# Substitutions in a minibinder against the putative Nudix hydrolase NudL

The target is the putative Nudix hydrolase NudL from Propionibacteriaceae, possibly a single domain of it.

Target sequence: MPEQIPDVEGPDFLDDATDSPERPRPLTGYPRDLGERDLELDERPAAQRPVPSLLHTLRTRLRDPQTQQRILVDRAAQGGRRAAVLALFDTRPPAPQLLFVEKAAHLRKHAGQIAFPGGTWAEGDDGPIGTAQREAGEEAAVRPDSFRVLGVLPAAHVAVSGFDVSTVVAWWHTPHPVEVNDPGEIAALHRVEVARLVDPQNRATVRYPGGRSGPAFLIDDLFIWGLTAHLVDAILDLAGWAVPWDHDRVRAVPSRFGRDHNPRH

Starting binder sequence: MERLDVALFVGEDFADMAELEVTLEQAIEHLKEVAKEEHEESGGRITEFVALIVAEDGRSWELRLRKVGDSFEAERLN

A model of the two together, with the target as the first chain:
Amino acid sequence: MPEQIPDVEGPDFLDDATDSPERPRPLTGYPRDLGERDLELDERPAAQRPVPSLLHTLRTRLRDPQTQQRILVDRAAQGGRRAAVLALFDTRPPAPQLLFVEKAAHLRKHAGQIAFPGGTWAEGDDGPIGTAQREAGEEAAVRPDSFRVLGVLPAAHVAVSGFDVSTVVAWWHTPHPVEVNDPGEIAALHRVEVARLVDPQNRATVRYPGGRSGPAFLIDDLFIWGLTAHLVDAILDLAGWAVPWDHDRVRAVPSRFGRDHNPRH
Amino acid sequence: MERLDVALFVGEDFADMAELEVTLEQAIEHLKEVAKEEHEESGGRITEFVALIVAEDGRSWELRLRKVGDSFEAERLN
Repeated sequence: MPEQIPDVEGPDFLDDATDSPERPRPLTGYPRDLGERDLELDERPAAQRPVPSLLHTLRTRLRDPQTQQRILVDRAAQGGRRAAVLALFDTRPPAPQLLFVEKAAHLRKHAGQIAFPGGTWAEGDDGPIGTAQREAGEEAAVRPDSFRVLGVLPAAHVAVSGFDVSTVVAWWHTPHPVEVNDPGEIAALHRVEVARLVDPQNRATVRYPGGRSGPAFLIDDLFIWGLTAHLVDAILDLAGWAVPWDHDRVRAVPSRFGRDHNPRH
Repeated sequence: MERLDVALFVGEDFADMAELEVTLEQAIEHLKEVAKEEHEESGGRITEFVALIVAEDGRSWELRLRKVGDSFEAERLN
């Protein structure tokens, strides 16, 4: 439970004429049972459908400037080259999922890494949303009219490439089959249940050479670390889904011969 | 000669990774060459890397690579 005290502003939160209580945070973080009213019962066009209630806190916080100032601060943008990724929520039964790509093993950089679909800004893109939209189509065949943007995380700097990466967070209101659409860059697509990302037994601390540490997720044979793990960690926190986990559960970065847990060998 | 899994980092990000059949000394020289290439590709922005080398038997080496003149020099961290 992230907070035993009500998650409200300090003692001066007031409504002197009406009682407008703030929406309480879930006590267990992630809601494990979606009501049928939140699922596929709405026949309205996608643009008119309400965002599912489980995403309301996330959407609200993505639009809050003070929240934006507090996340990803250790990787703050440095005015570098622009890139964007798409964190795409499929909220269909039985459980909400996020879409990831697995980078092809032969790449010099990012080989085998788990990432959100995305890539570098190209001429003609309409900001980070346009970049994320185009790249998700190119990599995973995601149709641009199938999702609605909830907000954009602060850009995170990737020192090795010099990119500032914006994370576009979206609801996949019209989910459809996806496939690897760029096999030279993408080895596989992974749909990961949000509940498994929340589960503290799947969380770990990755230790980098040189003494740095960061969040990691170990789910079946997937090892999510680096920038992607920071993005997932930030999303879980913003959504109010984060629960305590064992930060002393440490893993080394993946290697073919590593001694720690390495889902790939 | 032995099989060594090598990786070069800038902070938390891979700059390069490979499996080599080399001596430790040869692996270090390879990583210095990669560091020089990455420095040049960055337009001179990146002047420090951390390397990880892992052998099949679990031995590992962590090295800091820093630009010295026109090349990179390695300092063992562990």

Every structure and every effect on binding described here comes from computation, with nothing measured by experiment.

## V10Y

V10Y is predicted to leave binding about the same, so the starting design remains the running best. In the binder's first strand, Tyr10 lies against the target's Ala159 and Val160, just as Val10 does. The larger ring finds no new partner, and the binder's Ile46 loses contact with Val160.

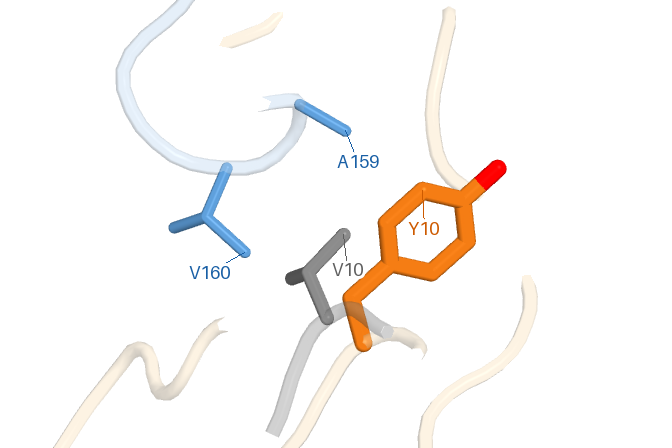
V10Y beside target Ala159 and Val160, with the old side chain gray, the new one orange and target residues blue. Each close-up shows one of several predicted models, with close polar atoms joined by dashes; a bond that most other predictions lack is treated as absent in the text.

## D13E, A18Q and E38R

Together, D13E, A18Q and E38R are predicted to strengthen binding, and this mutant becomes the running best. In the second strand, Glu13 keeps the aspartate's salt bridge to target Arg75 and its packing on Val158 and Val160, but gives up a hydrogen bond to the Ala159 backbone. Gln18 reaches target Arg108, whereas alanine only grazes Arg256.

In the helix, Arg38 trades salt bridges with target Arg108 and Lys109 for packing against Lys109, despite the like charges. Added packing may outweigh that electrostatic cost, but no single substitution can be credited.

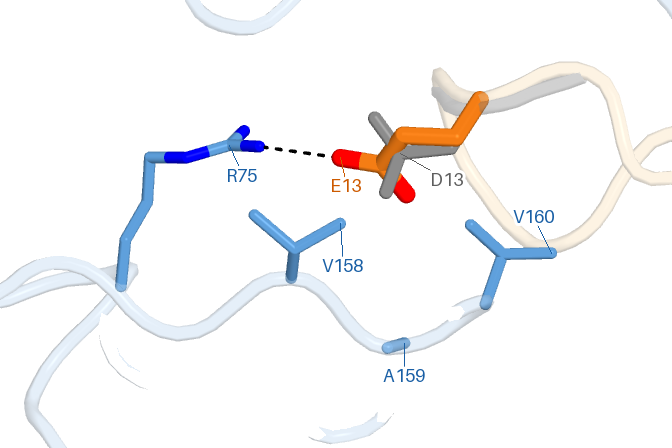
D13E with target Arg75, Val158, Ala159 and Val160.

## L4T and E12M

The mutant carrying L4T and E12M is predicted to weaken binding severely and is dropped. It cannot be placed reliably on the target, so its contacts are unknown. In the running best, Leu4 only brushes target Phe257, while the loop residue Glu12 forms a salt bridge with Arg75, hydrogen-bonds to His230 and packs against Tyr208 and His230. Methionine cannot replace that carboxylate, making it the likelier cause, though Thr4 may contribute.

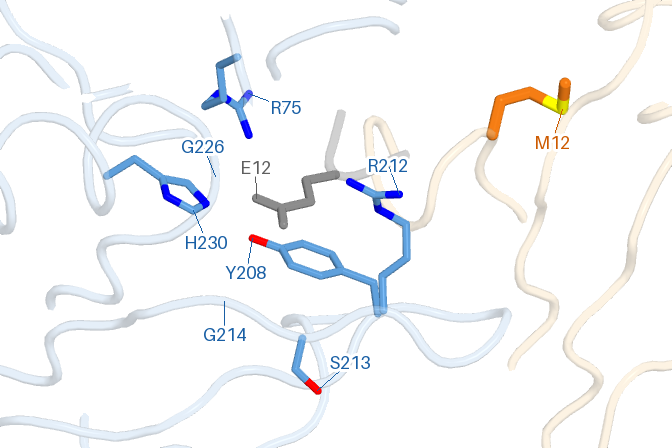
E12M, laid onto the earlier design's pose, near target Arg75, Tyr208 and His230.

## E41G

E41G is predicted to weaken binding and is not kept. Glu41, in the binder's helix, forms a salt bridge with target Lys109, whereas glycine makes no lasting contact. The binder's Arg38 also comes away from Lys109. Losing the charge pair probably matters, and glycine's flexibility may unsettle the helix as well.

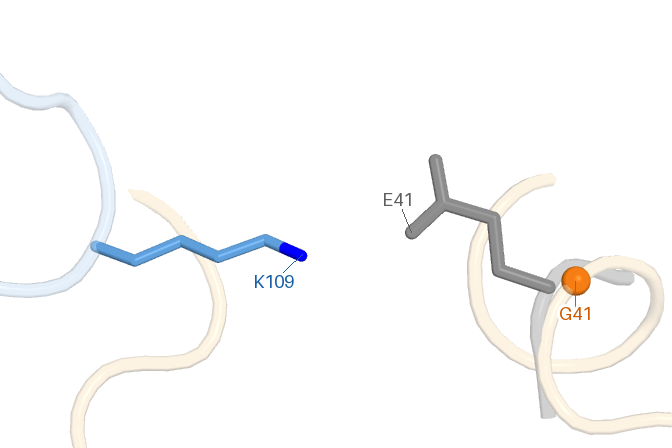
E41G next to target Lys109.

## E12D

Weaker binding is predicted for E12D, and the running best stands. Asp12 retains the salt bridge to target Arg75, the hydrogen bond to His230 and the contact with Tyr208, but no longer packs against His230. The binder's neighboring Glu13 gains hydrogen bonds to the backbone of target Ala159 and Val160, evidently without making up the difference. Since the charge is unchanged, glutamate's extra length seems to matter.

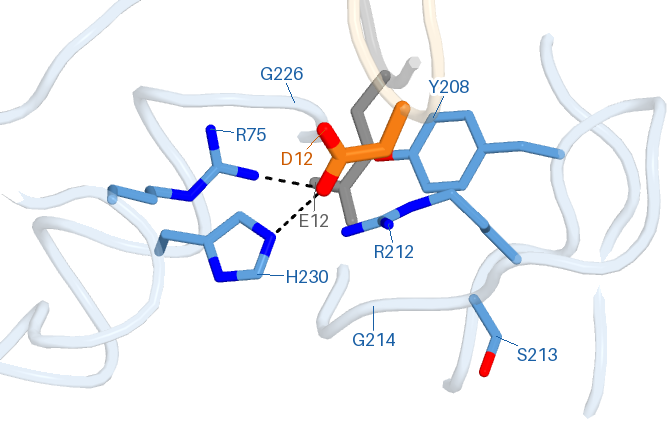
E12D among target Arg75, Tyr208 and His230.

## D5W

D5W makes little difference to predicted binding and is set aside. Both aspartate and tryptophan at this first-strand position rest against target Ser255, Arg256 and Phe257. Tryptophan loses the salt bridge to Arg256 and the hydrogen bond to its backbone, but the binder's Glu19 now pairs with that arginine, which may compensate.

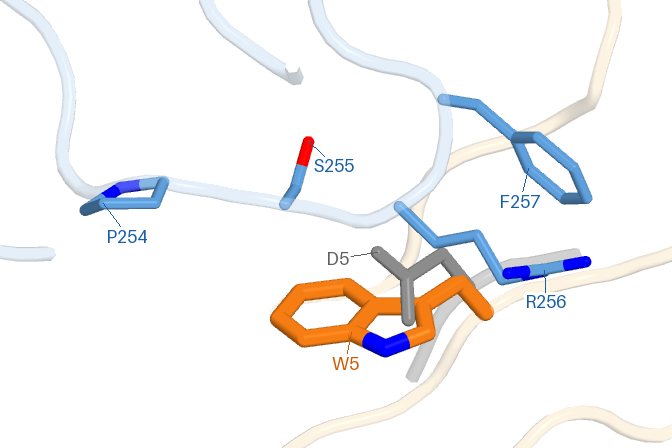
D5W alongside target Ser255, Arg256 and Phe257.

## E12P and R45H

Combining E12P with R45H is predicted to weaken binding greatly, so neither is retained. Pro12 still touches target Tyr208 but has none of glutamate's interactions with Arg75 or His230. In another binder loop, His45 loses the hydrogen bond that arginine donates to the backbone of target Ala159. The result fits a need for glutamate at position 12, although the two losses cannot be separated.

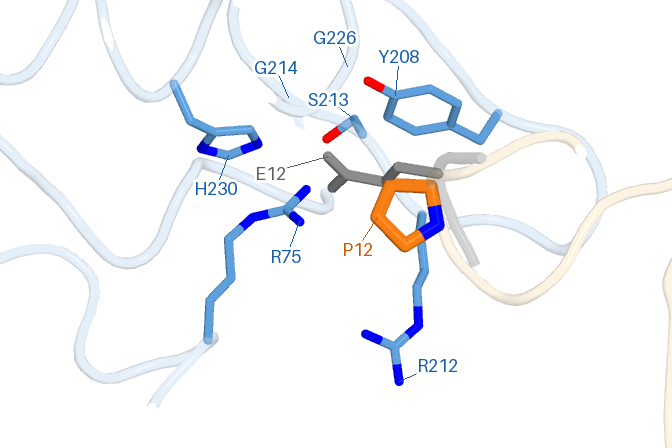
E12P near target Arg75, Tyr208 and His230.

## F9L and V54L

With F9L and V54L, predicted binding holds roughly steady, and the running best is unchanged. In the first strand, Phe9 covers target Pro209 and Val253, while the smaller leucine reaches only Pro209. In the third strand, Leu54 packs against target Phe257, which valine hardly reaches. A small loss and a small gain of nonpolar contact may cancel, or neither may matter much.

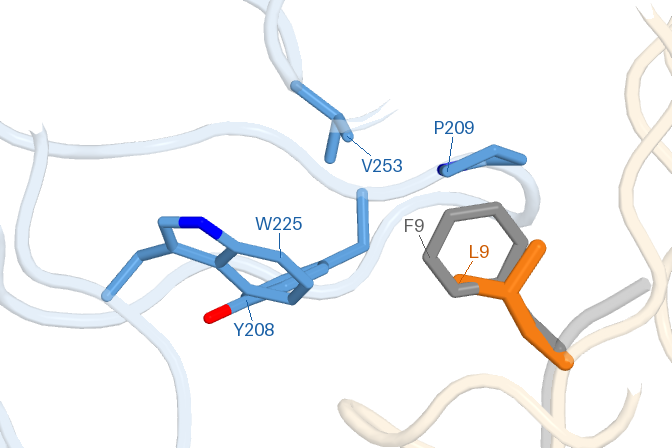
F9L with target Tyr208, Pro209, Trp225 and Val253.

## E19K, R38E and E41D

E19K, R38E and E41D together are predicted to weaken binding, and the mutant is discarded. Glu38 regains a salt bridge with target Lys109, but the shorter Asp41 loses its own. In the second strand, Lys19 gives up glutamate's packing on target Phe257, and the binder's Met17 loses its backbone hydrogen bond to Arg108. Restoring an acid at position 38 does not offset the other changes, whose individual shares are unknown.

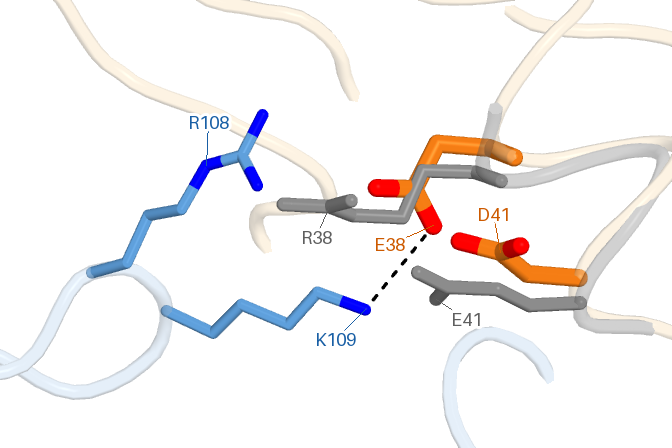
R38E and E41D facing target Arg108 and Lys109.

## V50F

V50F is predicted to strengthen binding and is carried forward in the new running best. This third-strand position meets target Pro209 and Gly210 both before and after the substitution. An aromatic ring offers a broader face to proline and to the exposed backbone at glycine, which plausibly explains the gain. Elsewhere, the binder's Glu12 adds a salt bridge to target Arg212, while its Leu52 and Glu62 lose a contact with Pro209 and a hydrogen bond to Gly210, respectively.

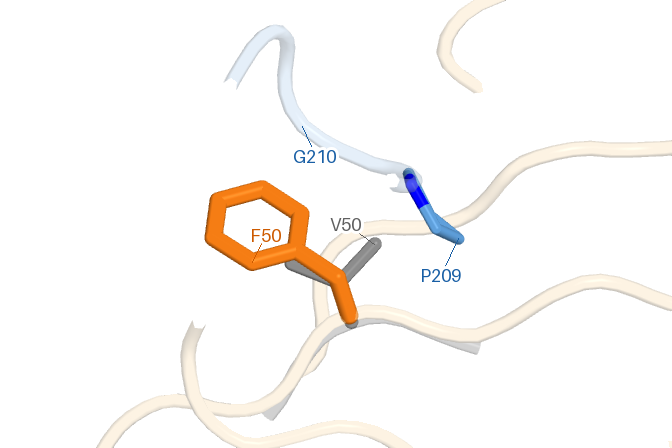
V50F against target Pro209 and Gly210.

## F9M, F14Y and A15L

Much weaker binding is predicted for the combination of F9M, F14Y and A15L, which is rejected. Met9 keeps target Pro209 and Val253 but exchanges Trp225 for Tyr208. In the second strand, Tyr14 hydrogen-bonds to the backbone of target Pro254 and abandons phenylalanine's contacts with Lys109 and Gln113, while Leu15 presses against Val160, which alanine scarcely touches.

Further along that strand, Asp16, Met17 and Gln18 lose their salt bridge, backbone hydrogen bond and packing with target Arg108. This release of the strand may account for the large drop, but which substitution causes it is unresolved.

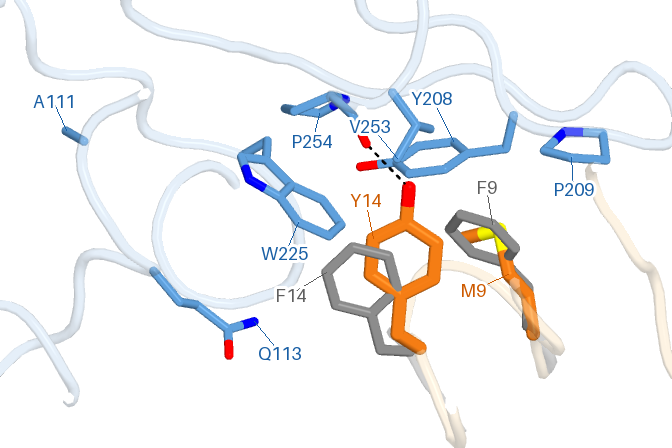
F14Y and F9M amid target Gln113, Tyr208, Pro209, Trp225, Val253 and Pro254.

## A7Q and F14R

The pair A7Q and F14R is predicted to strengthen binding, making this mutant the running best. In the first strand, Ala7 has no persistent target contact, whereas Gln7 hydrogen-bonds to the Pro254 backbone. Arg14 keeps phenylalanine's packing against target Trp225 and replaces its other contacts with hydrogen bonds to the backbone of Lys109 and Ala111. Both new side chains are long hydrogen-bond donors, well suited to exposed carbonyls in target loops, and either or both could supply the gain.

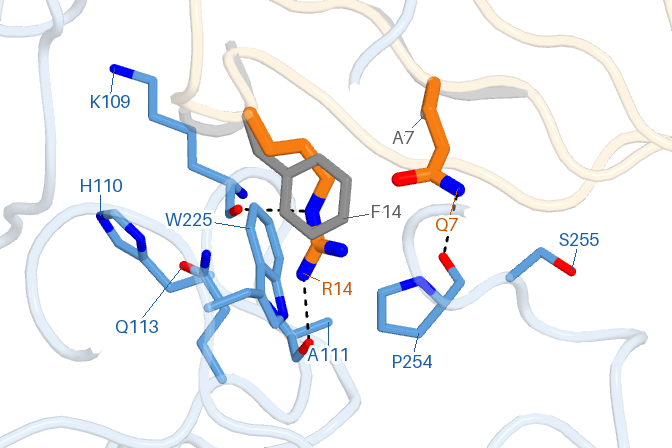
F14R and A7Q with target Lys109, Ala111, Trp225 and Pro254.

## L4I

Predicted binding is essentially unaffected by L4I, so Leu4 stays. Leucine and isoleucine both make only glancing contact with target Phe257. Swapping one nonpolar isomer for another apparently matters little at this fringe of the interface.

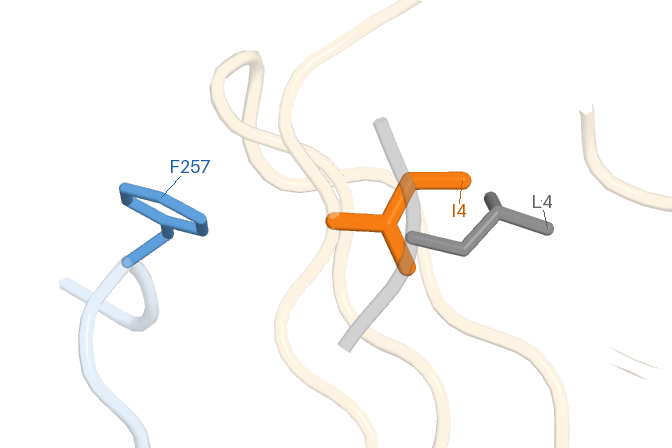
L4I near target Phe257.

## D5W, G11R and V34T

A mutant with D5W, G11R and V34T is predicted to weaken binding drastically and is not pursued. It has no dependable modelled position on the target, so new contacts cannot explain the result. In the running best, Asp5 lies along target Ser255 to Phe257, the loop residue Gly11 skirts Tyr208 and Arg212, and the helix residue Val34 just reaches Arg108.

D5W alone is tolerated in an earlier background, which points toward the other substitutions. Arginine at position 11 could crowd or repel target Arg212, or distort the loop carrying the binder's Glu12, but this is conjecture.

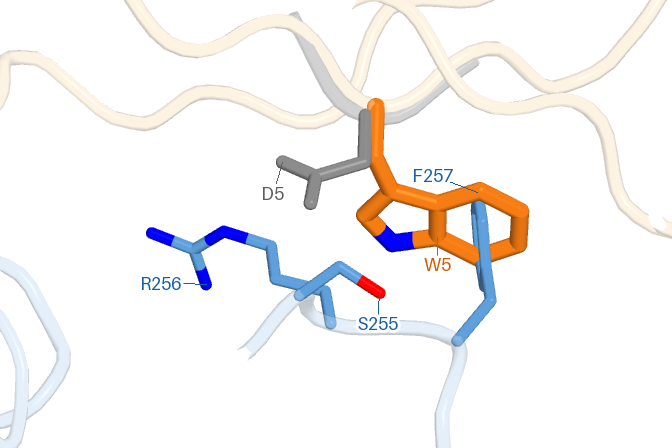
D5W, laid onto the earlier design's pose, beside target Ser255, Arg256 and Phe257.

## R14E

Reversing the charge with R14E is predicted to weaken binding, and Arg14 is retained. Glu14 still packs against target Trp225 and gains a hydrogen bond to Gln113, but loses those to the backbone of Lys109 and Ala111. A carboxylate cannot donate hydrogen bonds to carbonyls, so this mutant supports a role for arginine's backbone contacts.

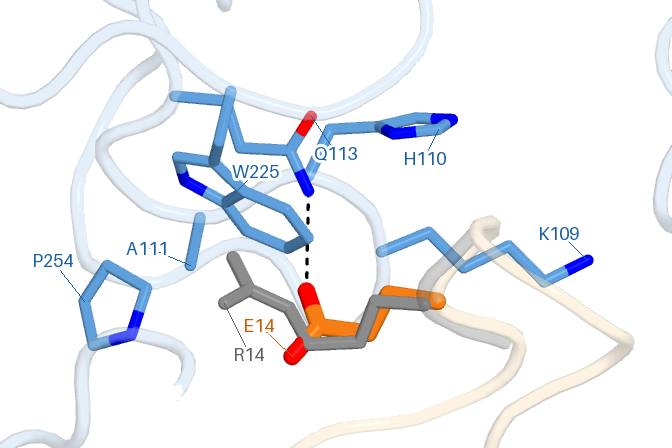
R14E among target Lys109, Ala111, Gln113 and Trp225.

## M17V and E19P

M17V with E19P leaves predicted binding about level, and neither substitution is adopted. Val17 loses methionine's packing against target Ser255 and Arg256 but preserves the backbone-to-backbone hydrogen bond with Arg108. Pro19 stays against target Arg256 while losing glutamate's contact with Phe257. The side-chain packing at this end of the second strand appears largely dispensable, at least while the backbone pairing survives.

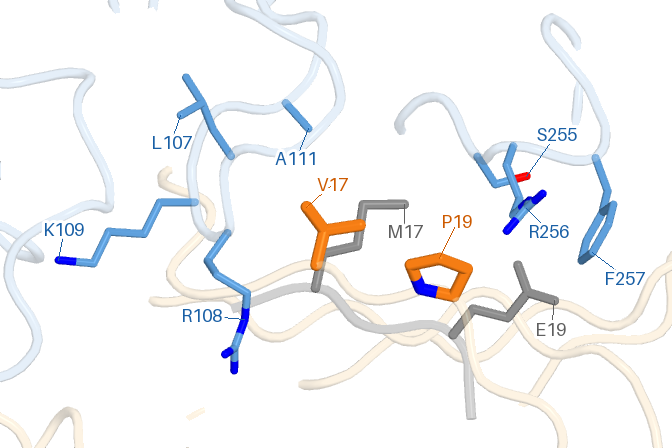
M17V and E19P with target Arg108, Ser255, Arg256 and Phe257.

## V54R

No clear change in binding is predicted for V54R, so the running best keeps valine. Val54 touches target Ser255, while arginine also packs against Val253 and hydrogen-bonds to the backbone of Val253 and Pro254. Meanwhile the binder's Asp5 loses its hydrogen bond to target Arg256, and its Met17 and Glu19 lose some packing. These losses may offset the new contacts.

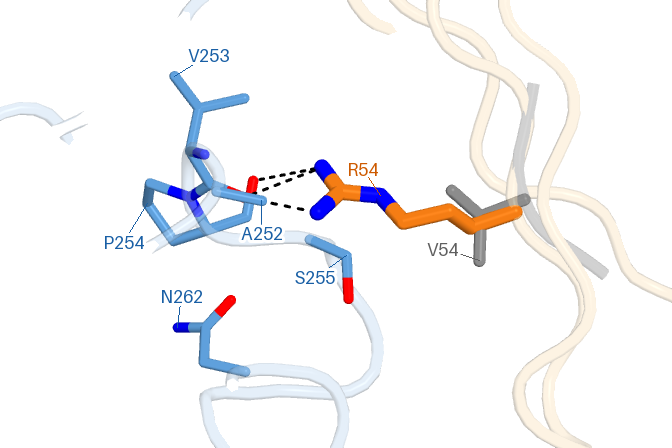
V54R reaching target Val253, Pro254 and Ser255.

## What the target wants from a binder

The overall best design carries A7Q, D13E, F14R, A18Q, E38R and V50F. It is predicted to bind much more strongly than the starting design, with a confidently modelled interface.

Final binder sequence: MERLDVQLFVGEERADMQELEVTLEQAIEHLKEVAKERHEESGGRITEFFALIVAEDGRSWELRLRKVGDSFEAERLN

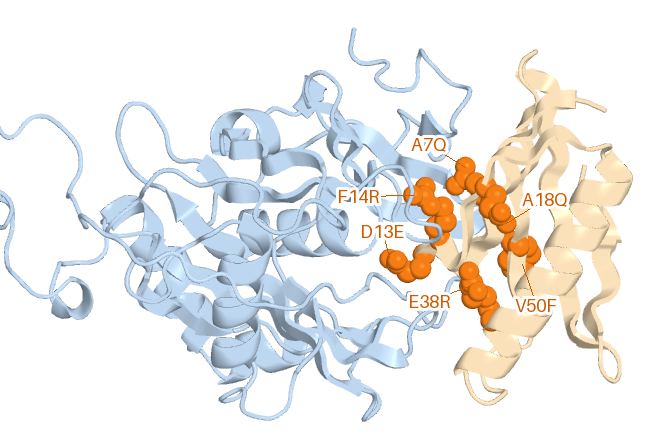
The whole final complex, with the target pale blue, the binder pale orange and side chains that differ from the start as orange spheres.

The predictions favor glutamate at binder position 12, where it engages target Arg75, Tyr208 and His230. Even aspartate falls short. They favor arginine over glutamate at position 14, packing on target Trp225 and donating hydrogen bonds to the backbone of Lys109 and Ala111. Phenylalanine at position 50 suits target Pro209 and Gly210 better than valine, and glutamate at position 41 supplies a partner for Lys109.

The favored designs also hold the binder's second strand against target Arg108, through the Asp16 salt bridge and the Met17 backbone. Binder Gln7, Glu13, Gln18 and Arg38 belong to improved combinations, but their individual value is untested. Positions 4, 5, 9, 10, 17, 19 and 54 each tolerate some change, with no predicted gain from the alternatives tried.

The predictions argue against shortening or neutralizing the binder's Glu12, placing an acid at position 14, replacing Glu41 with glycine, and pulling the second strand away from target Arg108. Replacing binder Gly11 or Val34 calls for caution, since the mutant that changes both has no reliable modelled complex.